# Designing a minibinder against an intracellular proteinase inhibitor from Natrialbaceae

Target, intracellular proteinase inhibitor (possibly one domain of it): MHRRRVLERASFGALLGLAGCLGENNTADDPSDTESTASMDDTESAIPDIDAQSCPPYETDHDRVVCSHTVDPDSATVFLEPSPRRSTVVDGTPESEVTLTLHNRSDSELTFNPYSWQLRSDSGSGWRELQQDRAGNGTLTVSAGETHTWSLVDAVTAVREEPDLDPGLYAMELTVPDPERESDRIACIALVRLEAGEESETDERA

Starting minibinder, the first incumbent: SVREEIEKLADQFREVVEYLDRNIKDPRYRRRFEDLLRKWEEAVARGASLNKLQDIYDRLYMLYLKVAKQ

The two are predicted to dock like this:
């Protein structure tokens, strides 16, 4: 009896078959007339400052959040560390390599999907989710006291076919199990600020 | 092809659900399983994006790993 009720809920897969139409209407929900006239058109100073951000820097449903810009690395047990926090981009590519390191300083191993990045950016108009058109499955275990490192480009490539990055403040979010609270998760957020490279400025007067 | 990725994810979700339905013995895991099913139902009904559906699947998969370990 209970098994039948679960299988009836599991036949949501049939609803998902019907929801195959979702692809056409999921983003049209409320983005009305989006003539995004252009990318940020003038100053990199419009890109928000890392140290002015709250934690979390945007609305989130996660109970526990740890942010790279507010964490105390001497006392934190699980956190992401970007290095460097600031870089420049030319033609969508960071000029220096930016890495993201997950530190597991807890007493437990962490097992999670290492491709499950969620990306947001703020170019001066508020936080926006970046479109993500890849989904990867995988399992990574980070032992107690160990770390794991991605390049920024690899993390972006895990969730986007076109990994180019415009100038902006980026939030790289990865969710891992909470080693201290059964069934809970920690959202680890790393902030990276990418400024336009000098060679792209052409319209200067004054 | 975001639609293709969602369809693949849904197939994977269904497979894990079928395993968990047959194999969960612990009532606490059963309640988490049912809660994740409900979250998936709501996300689909709202037309949630690929990354939001992926998050629900990842939670279900972690439960699968616990159940499969005995």
């Amino acid at each position: 009896m209970h098994r039948r009720r679960v299988l009836e809920r599991a036949s949501f897969g049939a609803l998902l078959g019907l929801a195959g139409c979702l692809g056409e209407n999921n983003t049209a929900d409320d983005p009305s007339d989006t003539e995004s006239t252009a990318s940020m058109d003038d100053t990199e100073s419009a890109i928000p400052d890392i140290d002015a951000q709250s934690c979390p820097p945007y609305e989130t449903d996660h109970d526990r959040v740890v942010c790279s810009h507010t964490v105390d690395p001497d006392s934190a047990t699980v956190f992401l560390e970007p290095s460097p926090r600031r870089s420049t981009v030319v033609d969508g590519t960071p000029e220096s390599e930016v890495t993201l390191t997950l530190h597991n300083r807890s007493d437990s191993e962490l097992t999670f999907n290492p491709y499950s990045w969620q990306l947001r950016s703020d170019s001066g108009s508020g936080w926006r989710e970046l479109q993500q058109d890849r989904a990867g499955n995988g399992t990574l275990t980070v032992s107690a006291g160990e770390t794991h490192t991605w390049s920024l480009v690899d993390a972006v490539t895990a969730v986007r076919e076109e990994p180019d990055l415009d100038p902006g403040l980026y939030a790289m979010e990865l969710t891992v199990p909470d080693p201290e609270r059964e069934s809970d998760r920690i959202a680890c957020i790393a902030l990276v600020r990418l400024e336009a490279g000098e060679e792209s400025e052409t319209d200067e007067r004054a | 092809s975001v639609r293709e990725e969602i369809e693949k994810l849904a197939d994977q979700f269904r497979e894990v659900v079928e395993y968990l339905d047959r194999n969960i013995k612990d009532p606490r895991y059963r309640r988490r399983f049912e809660d994740l099913l409900r979250k998936w139902e709501e996300a689909v009904a709202r037309g949630a994006s690929l990354n939001k559906l992926q998050d629900i699947y990842d939670r279900l998969y972690m439960l699968y790993l616990k159940v499969a370990k005995q």

Every structure and binding outcome described here is a computer prediction; nothing has been measured in a laboratory.

## 1. A10Y + D21I + D55W + R59W

Q: On helix 1, A10 has no steady target contact, while D21 forms a salt bridge with the target's R3 and touches its V6. On helix 3, D55 forms a salt bridge with the target's R185, and R59 lies against that same arginine despite the like charge. How does a candidate with four bulkier, uncharged residues here compare?

A: It is predicted to bind far worse, and the incumbent stays. The model gives no reliable pose, so new contacts can't be read. A likely factor is that I21 and W55 remove negative charges that faced target arginines.

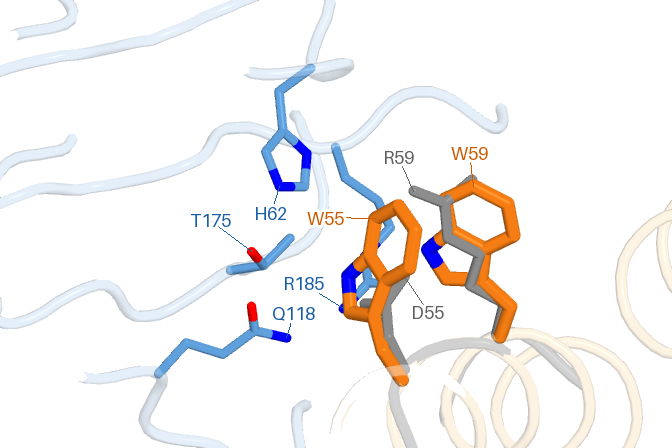
Close-up of R59W and D55W laid onto the incumbent's pose, with the old side chains gray, the new ones orange and target residues H62, Q118, T175 and R185 blue. Each close-up shows one of several predicted models, with close polar atoms joined by dashes; the discussion ignores those that don't recur across predictions.

## 2. E41I + G47S + N51T + L65N

Q: E41 on helix 2 grazes the target's R9, and G47 sits in a loop away from the target. On helix 3, N51 rests against the target's Q132 and L65 brushes its T111. What do these four substitutions do together?

A: Predicted affinity decreases sharply, so the incumbent is kept. Again the placement is too uncertain to read. The old contacts were mostly slight, and they don't explain so large a drop.

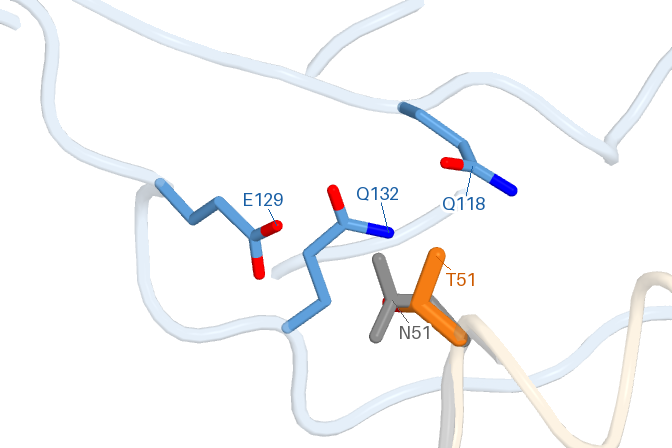
Close-up of N51T laid onto the incumbent's pose, with target residues Q118, E129 and Q132.

## 3. A10F + L37V + A48Y + D58T

Q: A10 on helix 1 and A48 in a loop make no steady contact. L37 on helix 2 packs against the target's R9, and D58 on helix 3 hydrogen-bonds to the target's N113. Can this candidate beat the incumbent?

A: No, it scores far below, and the incumbent remains. No dependable pose emerges. One possible reason is that T58, lacking aspartate's charge, is a weaker partner for N113.

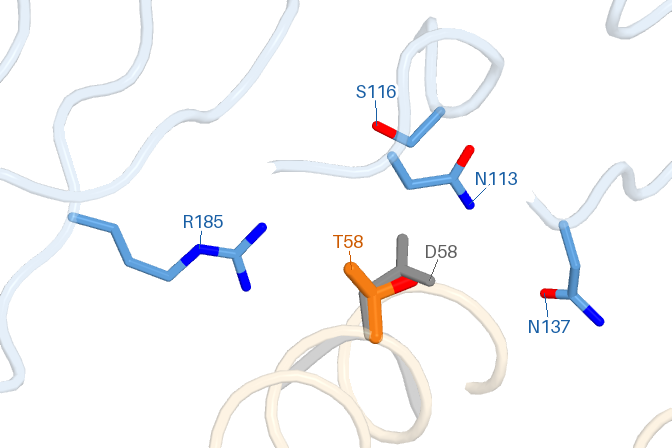
Close-up of D58T laid onto the incumbent's pose, with target residues N113, S116, N137 and R185.

## 4. E5K + R59D + Y61F + L65M

Q: E5 on helix 1 grazes the target's D133 and A135. On helix 3, R59 lies beside R185, while Y61 and L65 lightly touch T139 and T111. What follows from reversing two charges and changing two neighbors?

A: The candidate is far inferior by the score and is not carried forward. Its pose can't be trusted. On charge alone D59 ought to suit the target's R185, so the known contacts leave the result unexplained.

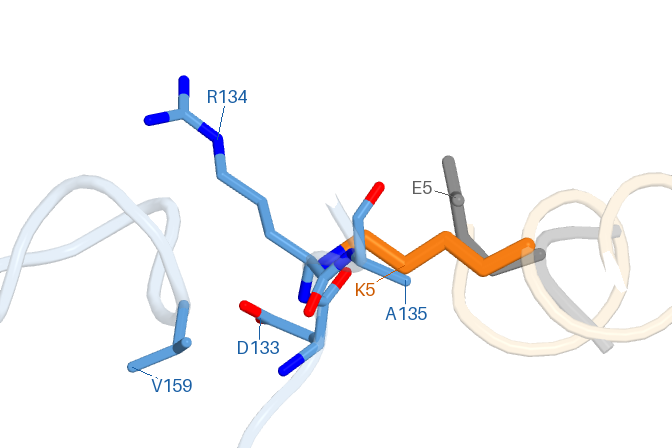
Close-up of E5K laid onto the incumbent's pose, with target residues D133, R134, A135 and V159.

## 5. I24V + S49T + N51R + A68K

Q: I24 and S49, both in loops, and A68 on helix 3 have no steady contact. N51, on helix 3, still rests against the target's Q132. What does this set do?

A: It brings a large predicted gain and becomes the incumbent. The side chain of R51 hydrogen-bonds to the backbone of the target's S116 and W117 and to S116 and Q132, and it also lies against Q118 and Q132. The other three new residues still touch nothing steadily. Arginine's length and several hydrogen-bonding groups plausibly suit this polar patch, though the four substitutions came together.

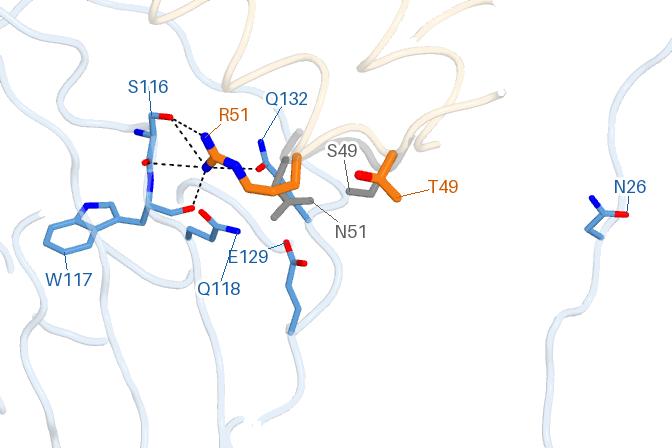
Close-up of N51R and S49T, with target residues N26, S116, W117, Q118, E129 and Q132.

## 6. I6K + R46S

Q: I6 on helix 1 packs against the target's F12, and R46 on helix 2 has no steady contact. Does swapping in a lysine and a serine help?

A: Yes, the candidate is predicted to bind better and is the new incumbent. Yet neither K6 nor S46 holds a steady contact. The pose shifts, E7 leaves F12, and F13 and V17 leave the target's A10. The contacts don't account for the gain.

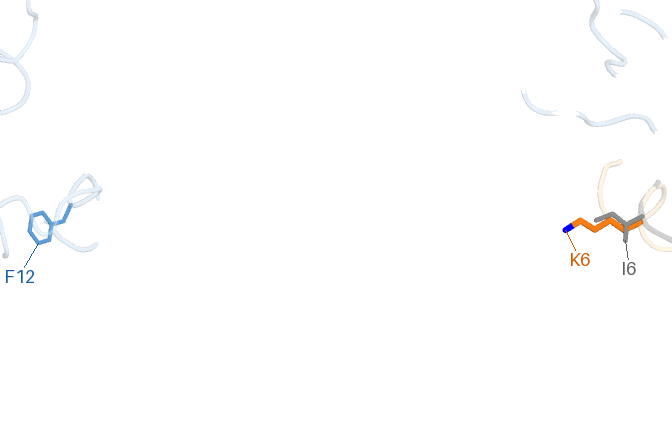
Close-up of I6K, with target residue F12.

## 7. E5V + Q12L + L50F + R51K

Q: On helix 1, E5 now packs against the target's R134 and hydrogen-bonds to the backbone of A135, while Q12 hydrogen-bonds to N137. On helix 3, L50 covers Q132, D133, R134 and A135, next to the well-connected R51. How do four replacements fare?

A: Much worse by the score, so the incumbent stands. V5 touches D133 and R134, L12 rests on A135 and G136, and F50 only grazes Q132. K51 bonds to Q118 through its own backbone, hydrogen-bonds to Q132 and packs on E129. Elsewhere, Q54 loses its hydrogen bond to N137. Nonpolar V5 and L12 probably can't replace the lost side-chain hydrogen bonds.

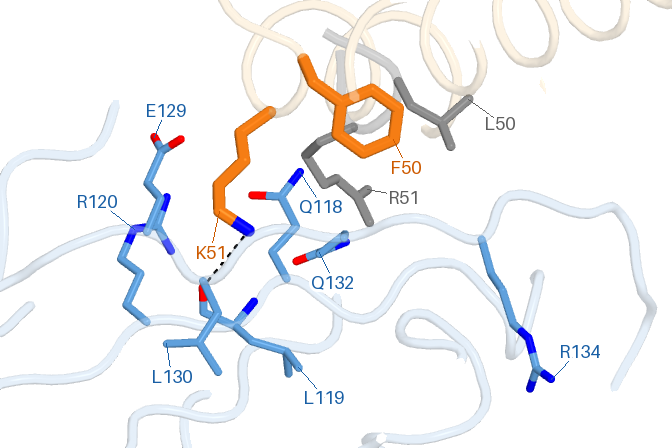
Close-up of R51K and L50F, with target residues Q118, L119, R120, E129, L130, Q132 and R134.

## 8. E5D + L9G + Q12Y + R51L

Q: E5, Q12 and R51 have the same partners as before, and L9 on helix 1 grazes the target's N137. What if all four change this way?

A: The predicted loss is large, and the incumbent is unchanged. The model settles on no believable pose. Leucine at 51 cannot make arginine's side-chain hydrogen bonds, which may contribute.

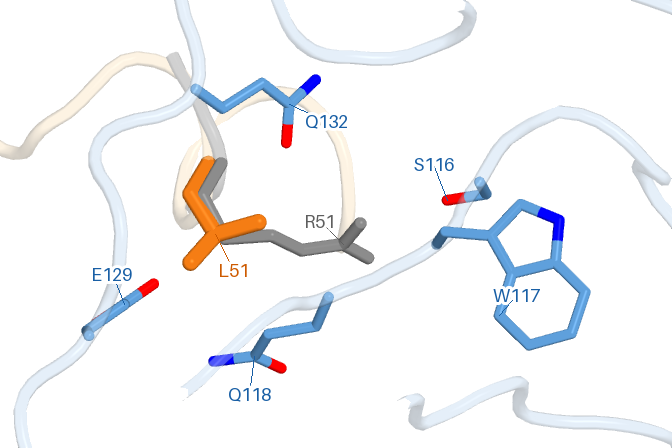
Close-up of R51L laid onto the incumbent's pose, with target residues S116, W117, Q118, E129 and Q132.

## 9. K6I + L20I + K39A + R59Q

Q: K6 and L20 on helix 1 and K39 on helix 2 have no steady contact. R59 on helix 3 lies against the target's R185, like charge beside like charge. Where does this candidate land?

A: It scores above the incumbent and replaces it. I6 now packs against the target's L18, Q59 stays against R185, and I20 and A39 touch nothing steadily. The pose shifts so that F13, R14 and V17 meet the target's A10, while K69 gives up a salt bridge with E109. Easing the repulsion at R185 is a plausible benefit, but the credit can't be divided.

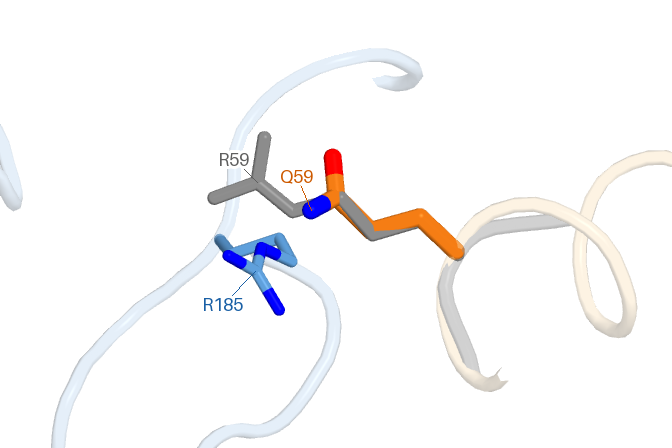
Close-up of R59Q, the old binder laid onto the new pose, with target residue R185.

## 10. V2N + R3L + F13Y + Q59Y

Q: On helix 1, V2 packs against the target's D133, R3 grazes L18 and F13 meets A10. On helix 3, Q59 lies along R185. Is this group of substitutions an improvement?

A: It is not: predicted affinity decreases greatly, and the incumbent holds. No pose is clear enough to interpret. Tyrosine's added hydroxyl may suit the small, nonpolar A10 less well than phenylalanine did.

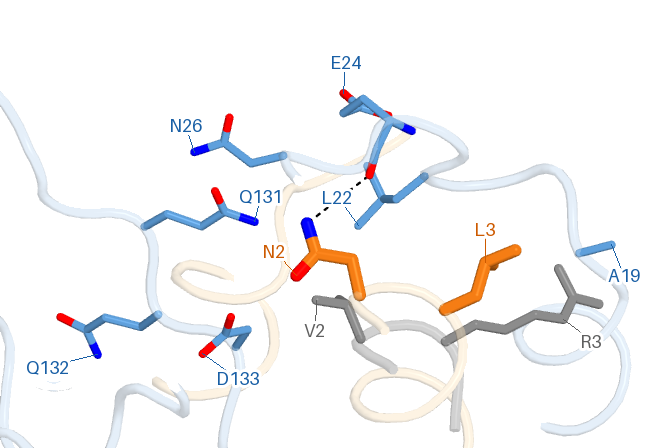
Close-up of V2N and R3L, with target residues A19, L22, E24, N26, Q131, Q132 and D133.

## 11. L37E + L65S

Q: L37 on helix 2 packs against the target's R9 and A10. L65 on helix 3 brushes T111 and T139. What happens when both leucines become polar?

A: The candidate is predicted to bind far worse, leaving the incumbent in place. E37 and S65 have no steady contact. The pose moves, costing Q12 its bond to N137 and F13 and R14 their contact with A10, though M62 gains P177. Glutamate could in principle pair with R9, but here it doesn't, and the nonpolar contact is gone.

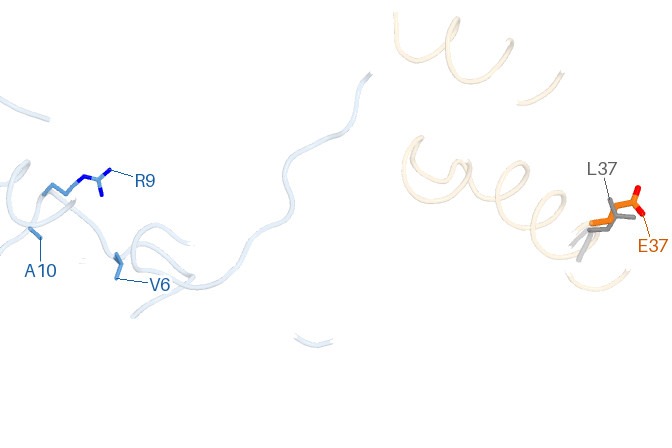
Close-up of L37E, with target residues V6, R9 and A10.

## 12. A10L + R14E + R51A + Y61W

Q: The binder's A10 touches nothing steadily, and R14, also on helix 1, packs against the target's A10. On helix 3, R51 holds its polar network and Y61 grazes T139. How does the candidate compare?

A: It is inferior by the score, and the incumbent remains. L10 finds no steady contact, E14 only grazes L7, and A51 keeps just Q132. W61 gains a hydrogen bond to T139 and R28 a salt bridge with E182, but F13 and V17 leave the target's A10. Alanine has no side-chain group to replace arginine's hydrogen bonds, a likely part of the loss.

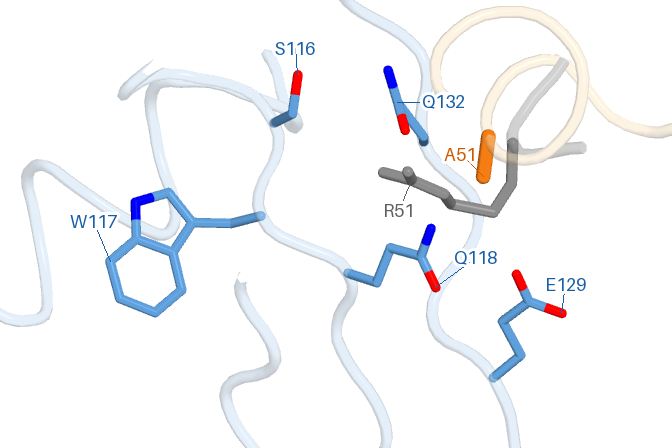
Close-up of R51A, with target residues S116, W117, Q118, E129 and Q132.

## 13. E5D + D58S

Q: E5 on helix 1 packs against R134 and bonds to the backbone of A135. D58 on helix 3 hydrogen-bonds to the target's N113 and S116. Can shorter or uncharged polar residues do the same work?

A: Not by this prediction, which puts the candidate far below the incumbent. The pose is unresolved. D5 is one carbon shorter than glutamate and may not reach as well.

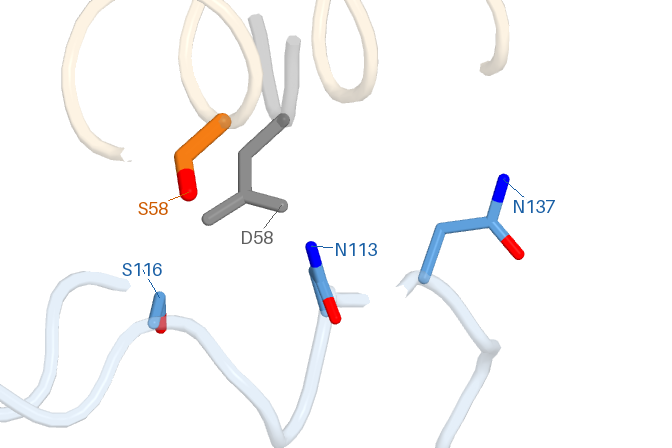
Close-up of D58S, with target residues N113, S116 and N137.

## 14. F33E + L50M

Q: F33 on helix 2 packs against the target's V6, and L50 on helix 3 covers Q132 through A135. What does this pair of substitutions do?

A: It produces a large predicted loss, and the incumbent stays. M50 keeps all four of leucine's contacts, but E33 has none. R51 picks up a salt bridge with E129, while F13, R14 and V17 leave A10. A charged glutamate is probably a poor match for nonpolar V6.

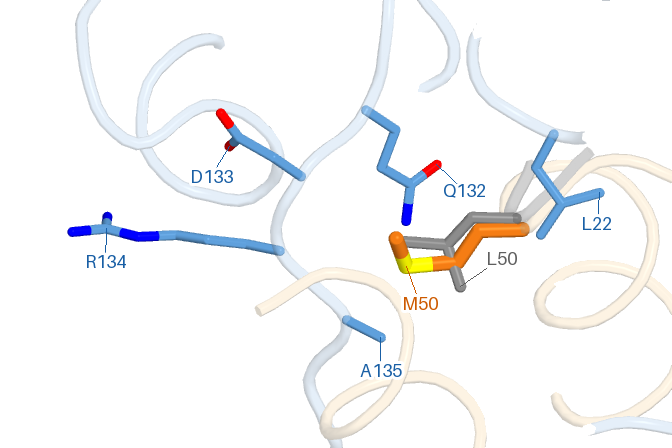
Close-up of L50M, with target residues L22, Q132, D133, R134 and A135.

## 15. R3L + E41Y + T49A + R51Q

Q: R3 on helix 1 grazes L18, and T49 in a loop touches nothing steadily. E41 on helix 2 forms a salt bridge with the target's R9, and R51 keeps its network. Do these replacements match them?

A: They fall far short by the score, so the incumbent is retained. L3 loses contact and A49 grazes C21. Y41's side chain hydrogen-bonds to the backbone of R9 and A10, and Q51 still packs on Q118 and Q132 but without R51's hydrogen bonds. F13, R14 and V17 also leave A10. The shorter glutamine may not reach all of arginine's partners.

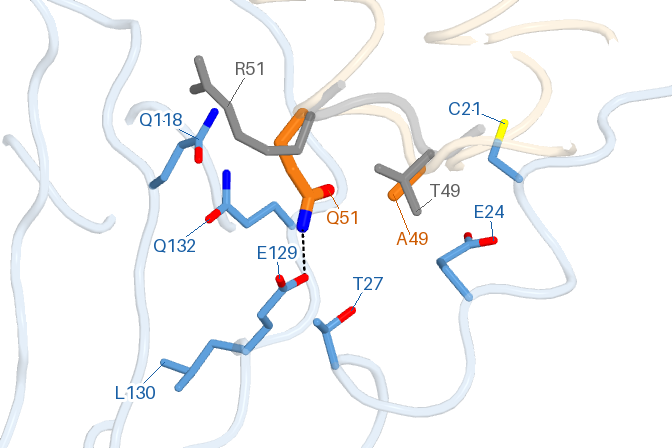
Close-up of R51Q and T49A, with target residues C21, E24, T27, Q118, E129, L130 and Q132.

## 16. R51Y + Q59R

Q: Both residues are on helix 3: R51 with its several hydrogen bonds, and Q59 against the target's R185. What if one becomes aromatic and the other returns to arginine?

A: Predicted affinity drops steeply, and the incumbent is kept. Y51 contacts only Q118, with one hydrogen bond, and R59 again sets like charge against R185. Y57 gains a hydrogen bond to N137. Tyrosine has fewer hydrogen-bonding groups than arginine, which fits the thinner network.

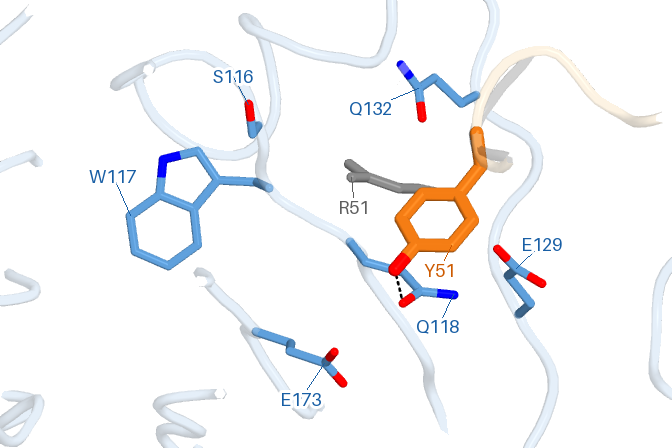
Close-up of R51Y, with target residues S116, W117, Q118, E129, Q132 and E173.

## 17. W40T + L50M

Q: W40 on helix 2 packs against the target's A10, and L50 on helix 3 covers Q132 through A135. How does the candidate do without them?

A: It is predicted to bind far worse and is set aside. No trustworthy pose appears. Threonine is smaller and more polar than tryptophan, so it probably covers A10 less well.

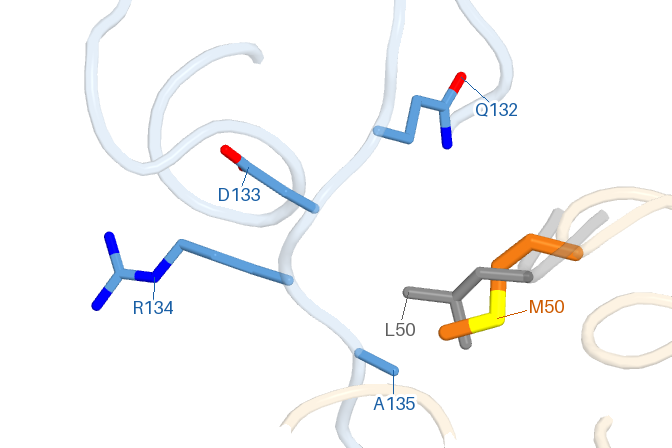
Close-up of L50M, with target residues Q132, D133, R134 and A135.

## 18. E7K + E41R

Q: E7 on helix 1 has no steady contact, and E41 on helix 2 forms a salt bridge with the target's R9. What does reversing both charges do?

A: Very little: the candidate scores level with the incumbent, which stays. K7 still touches nothing steadily, and R41 packs against A14 instead of R9. F13, R14 and V17 also leave A10. The contacts don't explain why the score holds despite these losses.

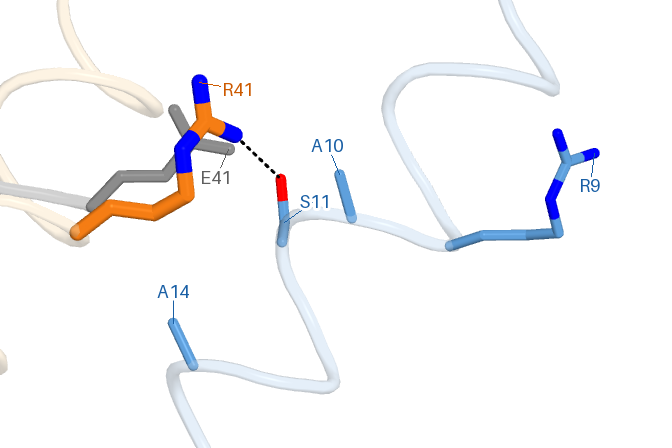
Close-up of E41R, with target residues R9, A10, S11 and A14.

## The best design and what the target wants

The best design overall is candidate 9, predicted to bind far better than the starting design.

Final sequence: SVREEIEKLADQFREVVEYIDRNVKDPRYRRRFEDLLRAWEEAVASGATLRKLQDIYDQLYMLYLKVKKQ

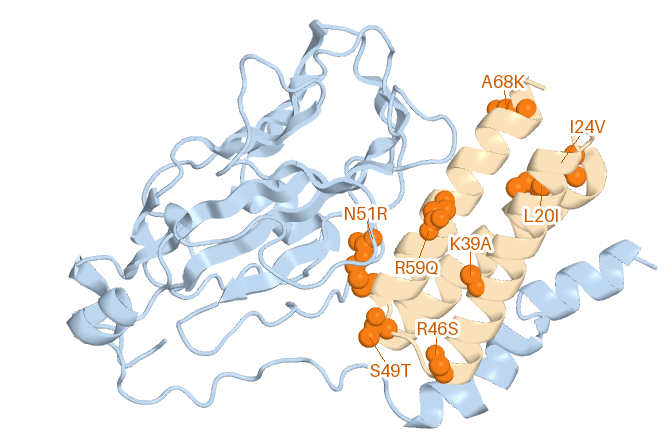
The whole final complex, target pale blue and binder pale orange, with side chains that differ from the start as orange spheres.

The predictions most consistently favor a long, hydrogen-bonding arginine at binder position 51, facing the target's S116, W117, Q118 and Q132. Lysine, leucine, alanine, glutamine and tyrosine all appear there in losing candidates, though always alongside other substitutions.

Nearby, they favor leucine at 50 over Q132 to A135, glutamate at 5 by R134 and A135, and aspartate at 58 by N113 and S116. Methionine at 50 can keep leucine's contacts, so its losses may belong to its companions. Aspartates at 21 and 55 suit the target's R3 and R185, but were tested only once, together. At 59, glutamine avoids placing a positive charge against R185, though its own effect was never isolated.

Helix 2 should offer nonpolar side chains at 33, 37 and 40 to the target's V6, R9 and A10; avoid charged or small polar ones there. Positions 6 and 41 look more forgiving: both isoleucine and lysine at 6 occur in improved designs, and arginine at 41 costs nothing visible.